# Designing a helical minibinder against a bacterial DUF4143 protein

The target was a bacterial DUF4143 domain-containing protein, possibly a single domain of it. Everything said here about structures and binding came from computational prediction, not measurement.

Target sequence: MGRNTRLNFSSVTTLEKYIGHLKEAYLVYVLQRYSHKAAERSGAPKKIYLVDNGYVAAAAVQLSPGRGRLMENLVFGELLKAGFAPNRDLFYYKTRNGREVDFALRKGLKISSLVQVSYGFDVPGVKEREIKALLEAGGELACDKLTVVTWDYEETLDARGKEICFIPLWKWLVENRA

Starting design: MSELEEFLKIFVISKYVNQLLDNALEEKLSLEEIKKRYDEFMDTMMKNFEKKSVEEIEKMAKKFV

Here is the predicted structure of the unmutated complex.
């Protein structure tokens, strides 16, 4: 079923042809799980992105519908343009309880920002799930900068003493451009 | 094939979105004007891409290489 995030290898020759035409303009990135333990990093699922000069096409292991993929791709590309390097200061995160946050941004020796991308925000329970994931990850990483990039929802709320910023993708992209 | 098609669609749409936003900022449009262009583009593009063949998407992608 189309929920597996690995590339469809029945199309390998076609994929190689496109990569061959674009090869000098693009880098393939593998985004790892943030962890101090090498075994956890090497054993965790990887996310694959294609990049040109700061922009990216994304394939995520836990793929939402097509708009979710687009949102993640645009956010990832913007973070690269802002100077975050994959697997140096940009990772995905998975909490002890298995909750996932799409992007963890490292500055120095600590995670300074957590960014969740949420397409299905108007679906019952999704908002609460995103809040719970960010609060849990923020607690584990001692990170207070918690952002949800949404399709078209804006709110700043206080949850358990932590500020969570919900910002529409278009606005987030505009505000992150230098 | 369907994974490759989805990658190409995401790539093309992403390039158009980034171009639209860069152009809007260069034109010094207000946030309201940027949102309007973005919303109109996303509505039109998402609907139109459901109908396009892989070959058409390839042609569009090549414009950005």
């Amino acid at each position: 079923m189309g929920r597996n995030t690995r590339l469809n290898f029945s199309s390998v020759t076609t994929l190689e042809k496109y990569i061959g035409h674009l090869k000098e303009a693009y880098l393939v990135y593998v985004l790892q799980r943030y962890s101090h333990k090498a075994a956890e990093r090497s054993g965790a699922p990887k996310k694959i992105y294609l990049v040109d000069n700061g922009y990216v096409a994304a394939a995520a292991v836990q793929l939402s519908p097509g708009r979710g993929r687009l949102m993640e791709n645009l956010v990832f590309g913007e973070l690269l343009k802002a100077g975050f390097a994959p697997n140096r200061d940009l990772f995905y995160y998975k909490t002890r309880n298995g909750r996932e946050v799409d992007f963890a941004l490292r500055k120095g020796l600590k995670i300074s920002s957590l960014v969740q991308v949420s397409y299905g925000f108007d679906v019952p329970g999704v908002k609460e799930r995103e809040i719970k994931a960010l609060l849990e990850a923020g607690g584990e990483l001692a990170c207070d900068k918690l952002t949800v990039v949404t399709w078209d929802y804006e709110e700043t709320l206080d949850a358990r003493g932590k500020e969570i910023c919900f910002i529409p993708l278009w606005k987030w992209l505009v505000e992150n451009r230098a | 094939m369907s994974e490759l098609e989805e990658f190409l669609k995401i790539f093309v749409i992403s390039k158009y979105v980034n171009q639209l936003l860069d152009n809007a900022l260069e034109e010094k449009l207000s946030l309201e004007e940027i949102k309007k262009r973005y919303d109109e583009f996303m509505d039109t593009m998402m609907k139109n891409f459901e109908k396009k063949s892989v070959e058409e998407i390839e042609k569009m992608a090549k414009k950005f290489v």

The 65-residue binder had three helices. Helix 1 laid F7 and F11 against target A57 and Y26, and I10, I13 and V17 along target L70 and L74. Its E6, K15 and D22 formed salt bridges with target R69, D52 and R177. Helix 2 gathered L31, K35 and Y38 around target W170, while helix 3 touched target Y18 through E58.

Substitutions always refer to the binder. Each trial was compared with the parent sequence, the best design up to that point.

## Trial 1: E6K/D22I/E58D

E6K/D22I/E58D came out far behind in the prediction, and the model could not place it reliably. E6 and D22 had paired with target R69 and R177. Lysine would repel an arginine and isoleucine cannot form a salt bridge, so either may have hurt, as might shortening E58 beside target Y18.

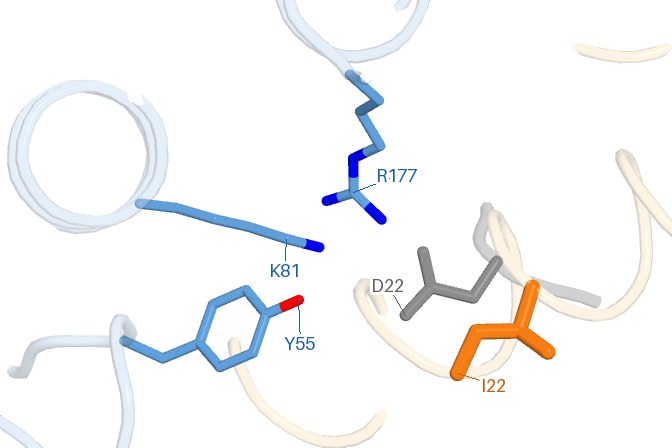
D22I, overlaid on the earlier design's pose near target Y55, K81 and R177, with the old side chain gray, the new one orange and target residues blue. In every panel, a dashed line is a polar contact in that particular model; a bond that most other predictions lack is treated as absent in the text.

## Trial 2: L4W/F7W/Y38L

By the model, L4W/F7W/Y38L was far less likely to bind, and its position was uncertain. L4 had rested on target L15 and Y18, F7 on target A57, and Y38 on target W170. The tryptophans may have crowded helix 1, or leucine may have covered W170 poorly.

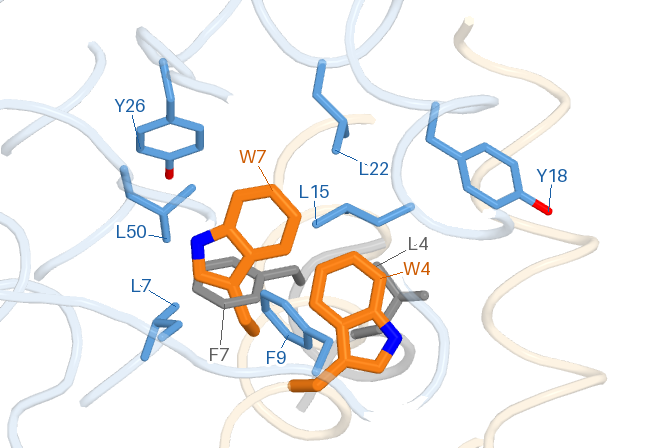
F7W and L4W, with target L15, Y18, L22, Y26 and L50.

## Trial 3: E3Q/L31I/E58G

E3Q/L31I/E58G was computed to be unfavorable. Q3, like E3, only grazed target R69, and I31 kept the contact with target W170. G58 largely lost the packing against target Y18, and glycine also tends to destabilize helices. Either effect may have outweighed a new hydrogen bond from binder E6 to the backbone of target G66.

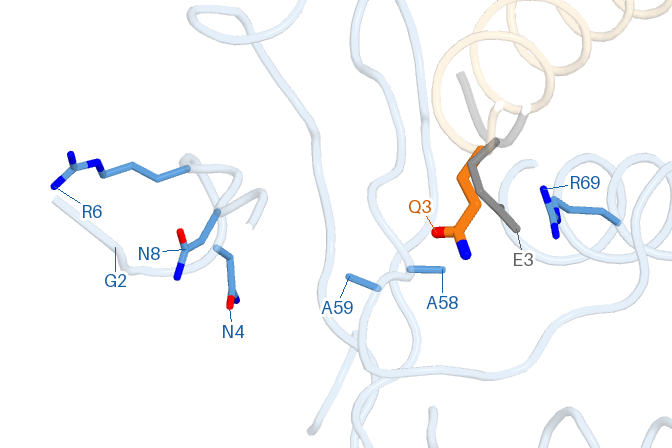
E3Q, with target A58, A59 and R69.

## Trial 4: K15E/Y38W/M60L

K15E/Y38W/M60L came out ahead in the prediction and became the parent sequence. Where Y38 had packed against target W170, the larger W38 also reached target W151, L169 and L173. This broader hydrophobic coverage plausibly offset two apparent costs: E15 replaced a salt bridge to target D52 with a like-charge encounter, and binder M42 left target L70 as the pose shifted. Position 60 had no consistent target contact before or after.

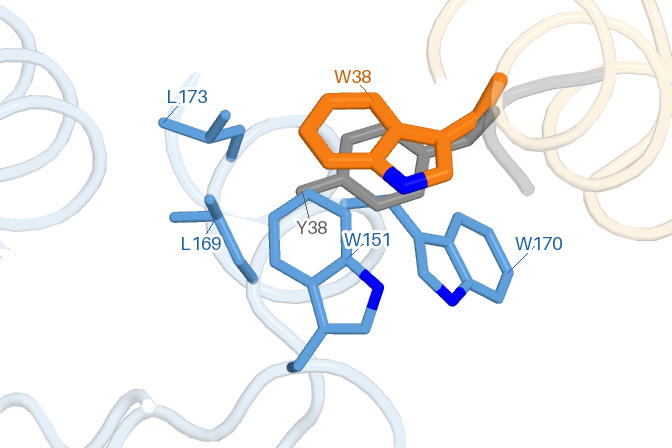
Y38W, with target W151, L169, W170 and L173.

## Trial 5: E5R/L31I/F64Y

The model rated E5R/L31I/F64Y far less likely to bind and found no dependable pose. E5 had lacked a stable contact, L31 had lain against target W170, and F64 had hydrogen-bonded to target Y26 through its backbone, which tyrosine could also do. These contacts did not explain so large a drop.

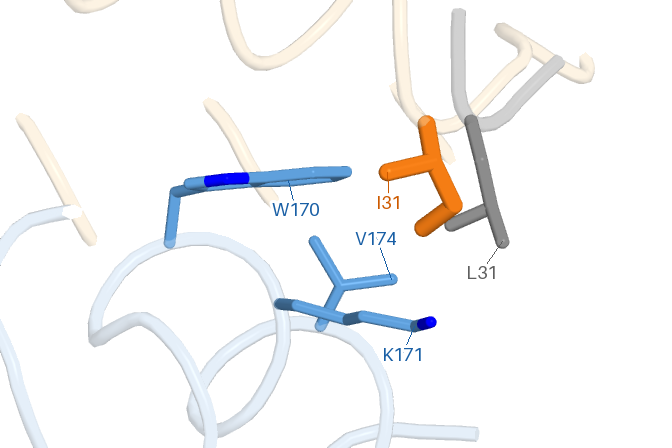
L31I, overlaid on the earlier design's pose near target W170, K171 and V174.

## Trial 6: V17A/I34F/E58Q

V17A/I34F/E58Q fell far behind in the prediction. A17 still met target L74, and F34 still met target W170 and V174, but Q58 only brushed target Y18. The binder shifted, restoring its M42 contact with target L70 while losing the backbone hydrogen bond between its N18 and target R177. Shrinking one hydrophobic side chain while enlarging another may have unsettled the fit.

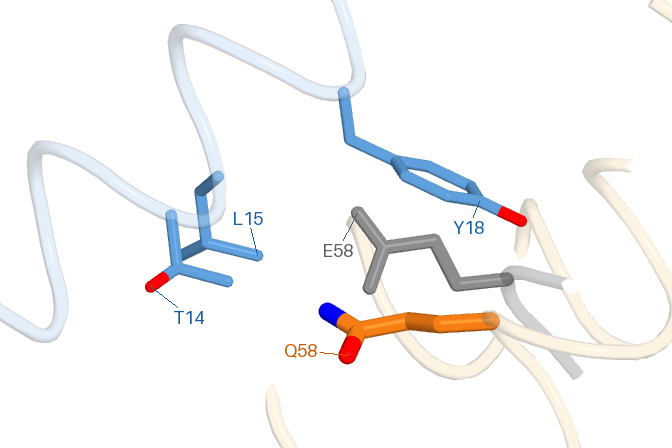
E58Q, with target T14, L15 and Y18.

## Trial 7: F7I/L8I/Q19K

F7I/L8I/Q19K was computed to be favorable and was carried forward. F7 had packed against target L50 in the parent sequence, whereas the smaller I7 only skimmed it. I8 engaged target Y18, where L8 no longer had a steady hold, and position 19 remained without a regular partner.

The pose moved, returning binder M42 to target L70 and taking W38 off target W151. Helix 1 may have seated better, though no substitution could be credited alone.

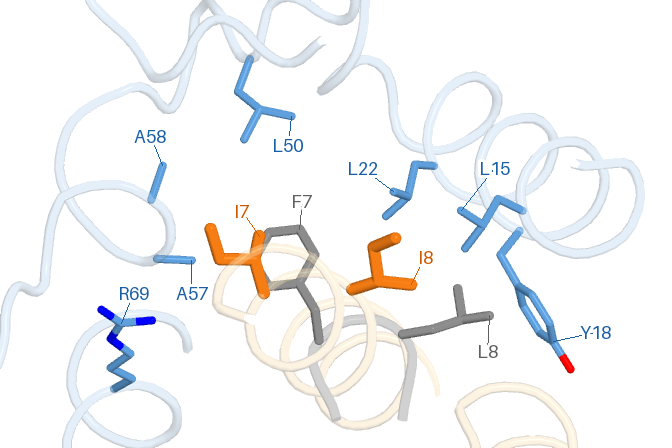
F7I and L8I, with target Y18, L50 and R69.

## Trial 8: I10Q/L25V/K35L

With I10Q/L25V/K35L, predicted binding became far less likely, and no convincing pose emerged. I10 had nestled among target R69, L70 and N73, a spot that may suit polar glutamine poorly. Valine shortened the side chain lying against target R177, and leucine removed the charge with which K35 had paired with target D152.

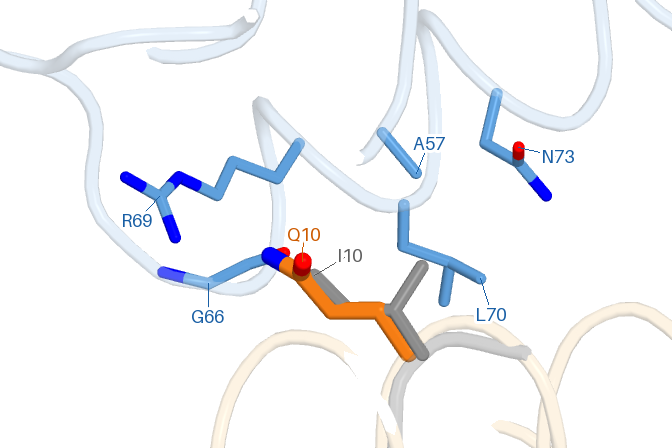
I10Q, overlaid on the earlier design's pose near target R69, L70 and N73.

## Trial 9: E6A/F11L/K35I

E6A/F11L/K35I finished far behind in the prediction, without a trustworthy placement. It removed the charges that had paired with target R69 and D152, and replaced the ring resting on target L22 and A57 with a shorter, branched side chain. Lost charge pairing, poorer packing or both could have been responsible.

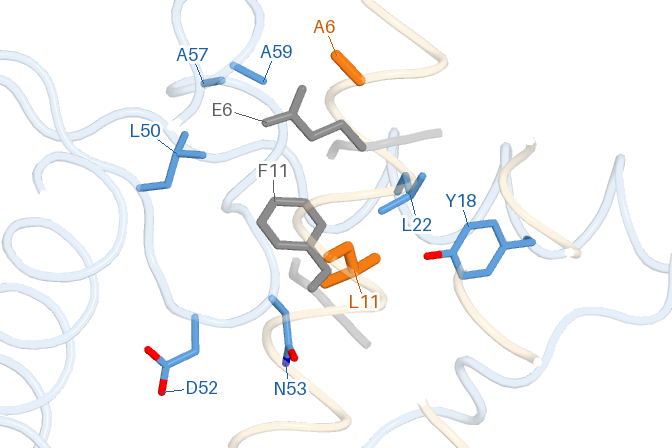
F11L and E6A, with target Y18, L22, L50 and A57.

## Trial 10: E6D/V17A/N18A

E6D/V17A/N18A was less likely to bind, by the model. D6 kept its charge but lost the salt bridge to target R69, probably for lack of reach, and A17 scarcely reached target L74. A18 retained the backbone hydrogen bond to target R177 but lost the side-chain one. New packing of binder A18 and E15 against target Y55 apparently did not compensate.

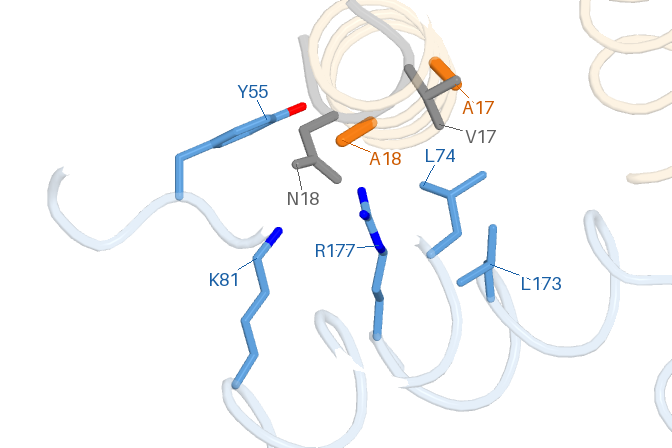
N18A and V17A, with target Y55, L74 and R177.

## Trial 11: W38I

W38I alone was computed to be strongly unfavorable. Tryptophan had spanned target L169, W170 and L173, but isoleucine held only W170. Binder I34 also lost target W170, and K35 lost its salt bridge to target D152. Hydrophobicity was evidently not enough: the broad ring seemed to fill this patch and support its neighbors.

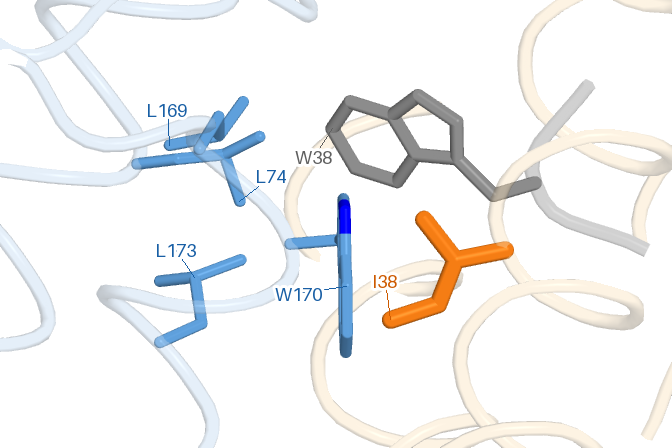
W38I, with target L74, L169, W170 and L173.

## Trial 12: F11Q/V17H/W38Y

The prediction put F11Q/V17H/W38Y far behind. Q11 kept target L22 and hydrogen-bonded to target Y26 but left target A57, while H17 stayed on target L74. Y38 fell short of target L173, binder I34 lost target W170 and V174, and binder N18 lost its backbone bond to target R177. Fresh packing by binder E6 and V12 did not rescue the design. This agreed with a preference for tryptophan at 38, although the more polar residues at 11 and 17 may have contributed.

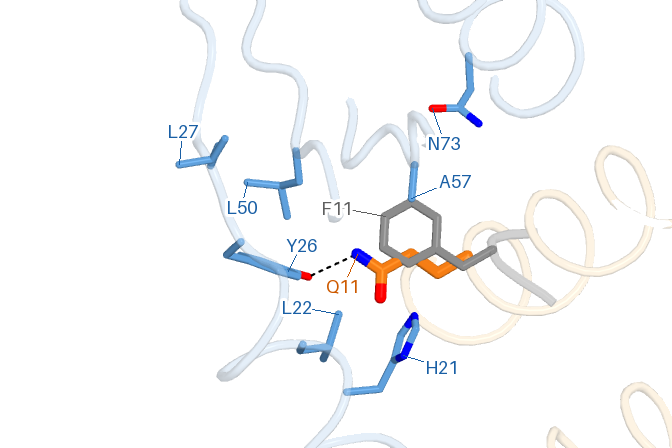
F11Q, with target L22, Y26 and A57.

## Trial 13: F11M

F11M made binding more likely, by the model, and gave the new parent sequence. Methionine kept phenylalanine's contacts with target L22 and A57 and added target Y18. Elsewhere, binder V12 settled against target Y18, V54 met target T14, and E58 formed a salt bridge with target K17. A flexible, unbranched hydrophobic chain probably followed this surface better than a rigid ring.

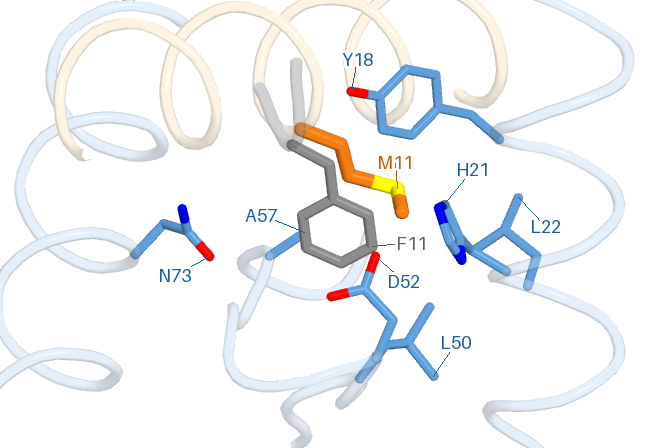
F11M, with target Y18, L22 and A57.

## Trial 14: I10F/F49M/E58N

I10F/F49M/E58N came out about level in the prediction and was not kept. F10 retained target L70 but traded target R69 and N73 for G66. N58 lost the salt bridge to target K17, and position 49 had no lasting contact in either form. New packing of binder I8 against target L15 and S14 against target L74 may have balanced the losses.

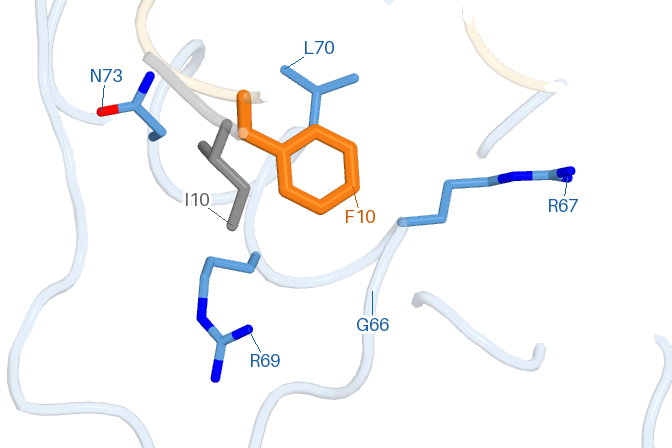
I10F, with target G66, R69, L70 and N73.

## Trial 15: K52L

K52L was computed to be roughly neutral, so the parent sequence stayed. Neither side chain at this loop position engaged the target consistently. The salt bridge from binder K35 to target D152 disappeared, suggesting that it was not essential.

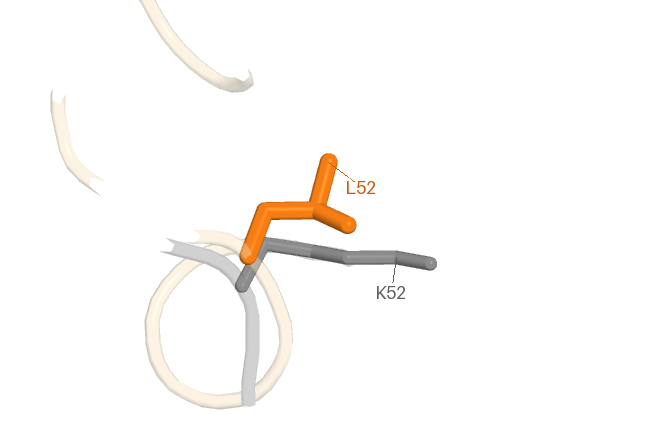
K52L, with no target residue close enough to be drawn.

## The final design

The best design came from trial 13 and carried F7I/L8I/F11M/K15E/Q19K/Y38W/M60L. It stood far ahead of the start in the prediction, with a confidently modelled interface in which binder E15 paired with target K17.

Final sequence: MSELEEIIKIMVISEYVNKLLDNALEEKLSLEEIKKRWDEFMDTMMKNFEKKSVEEIEKLAKKFV

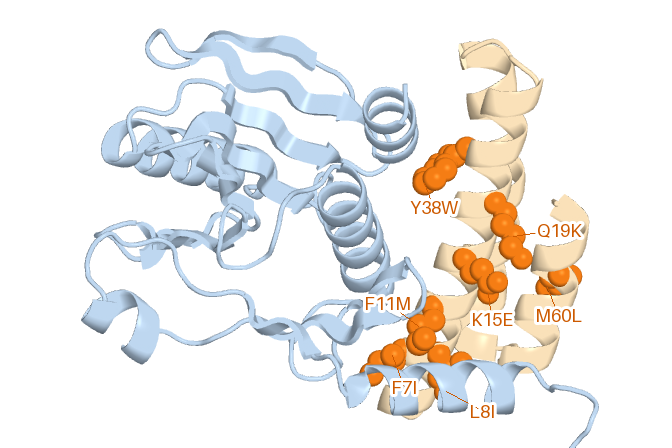
The whole final complex, with the target pale blue, the binder pale orange and side chains that differ from the start as orange spheres.

## What this target wants from a binder

The predictions favored tryptophan at binder position 38, against target L169, W170 and L173, and methionine at 11, against target Y18, L22 and A57. Single substitutions supported both choices.

Evidence elsewhere came from combined substitutions and was less certain. The favored design used aliphatic side chains at 8 against target Y18, at 10 and 17 along target L70 and L74, and at 31 and 34 around target W170. Glutamate at 6 faced target R69, while asparagine at 18 and aspartate at 22 held target R177.

The predictions argued most clearly against shrinking W38. Designs that shortened or neutralized E6, reversed its charge, trimmed V17 to alanine, or put glutamine at 10 or 11 also fell behind, always alongside other changes.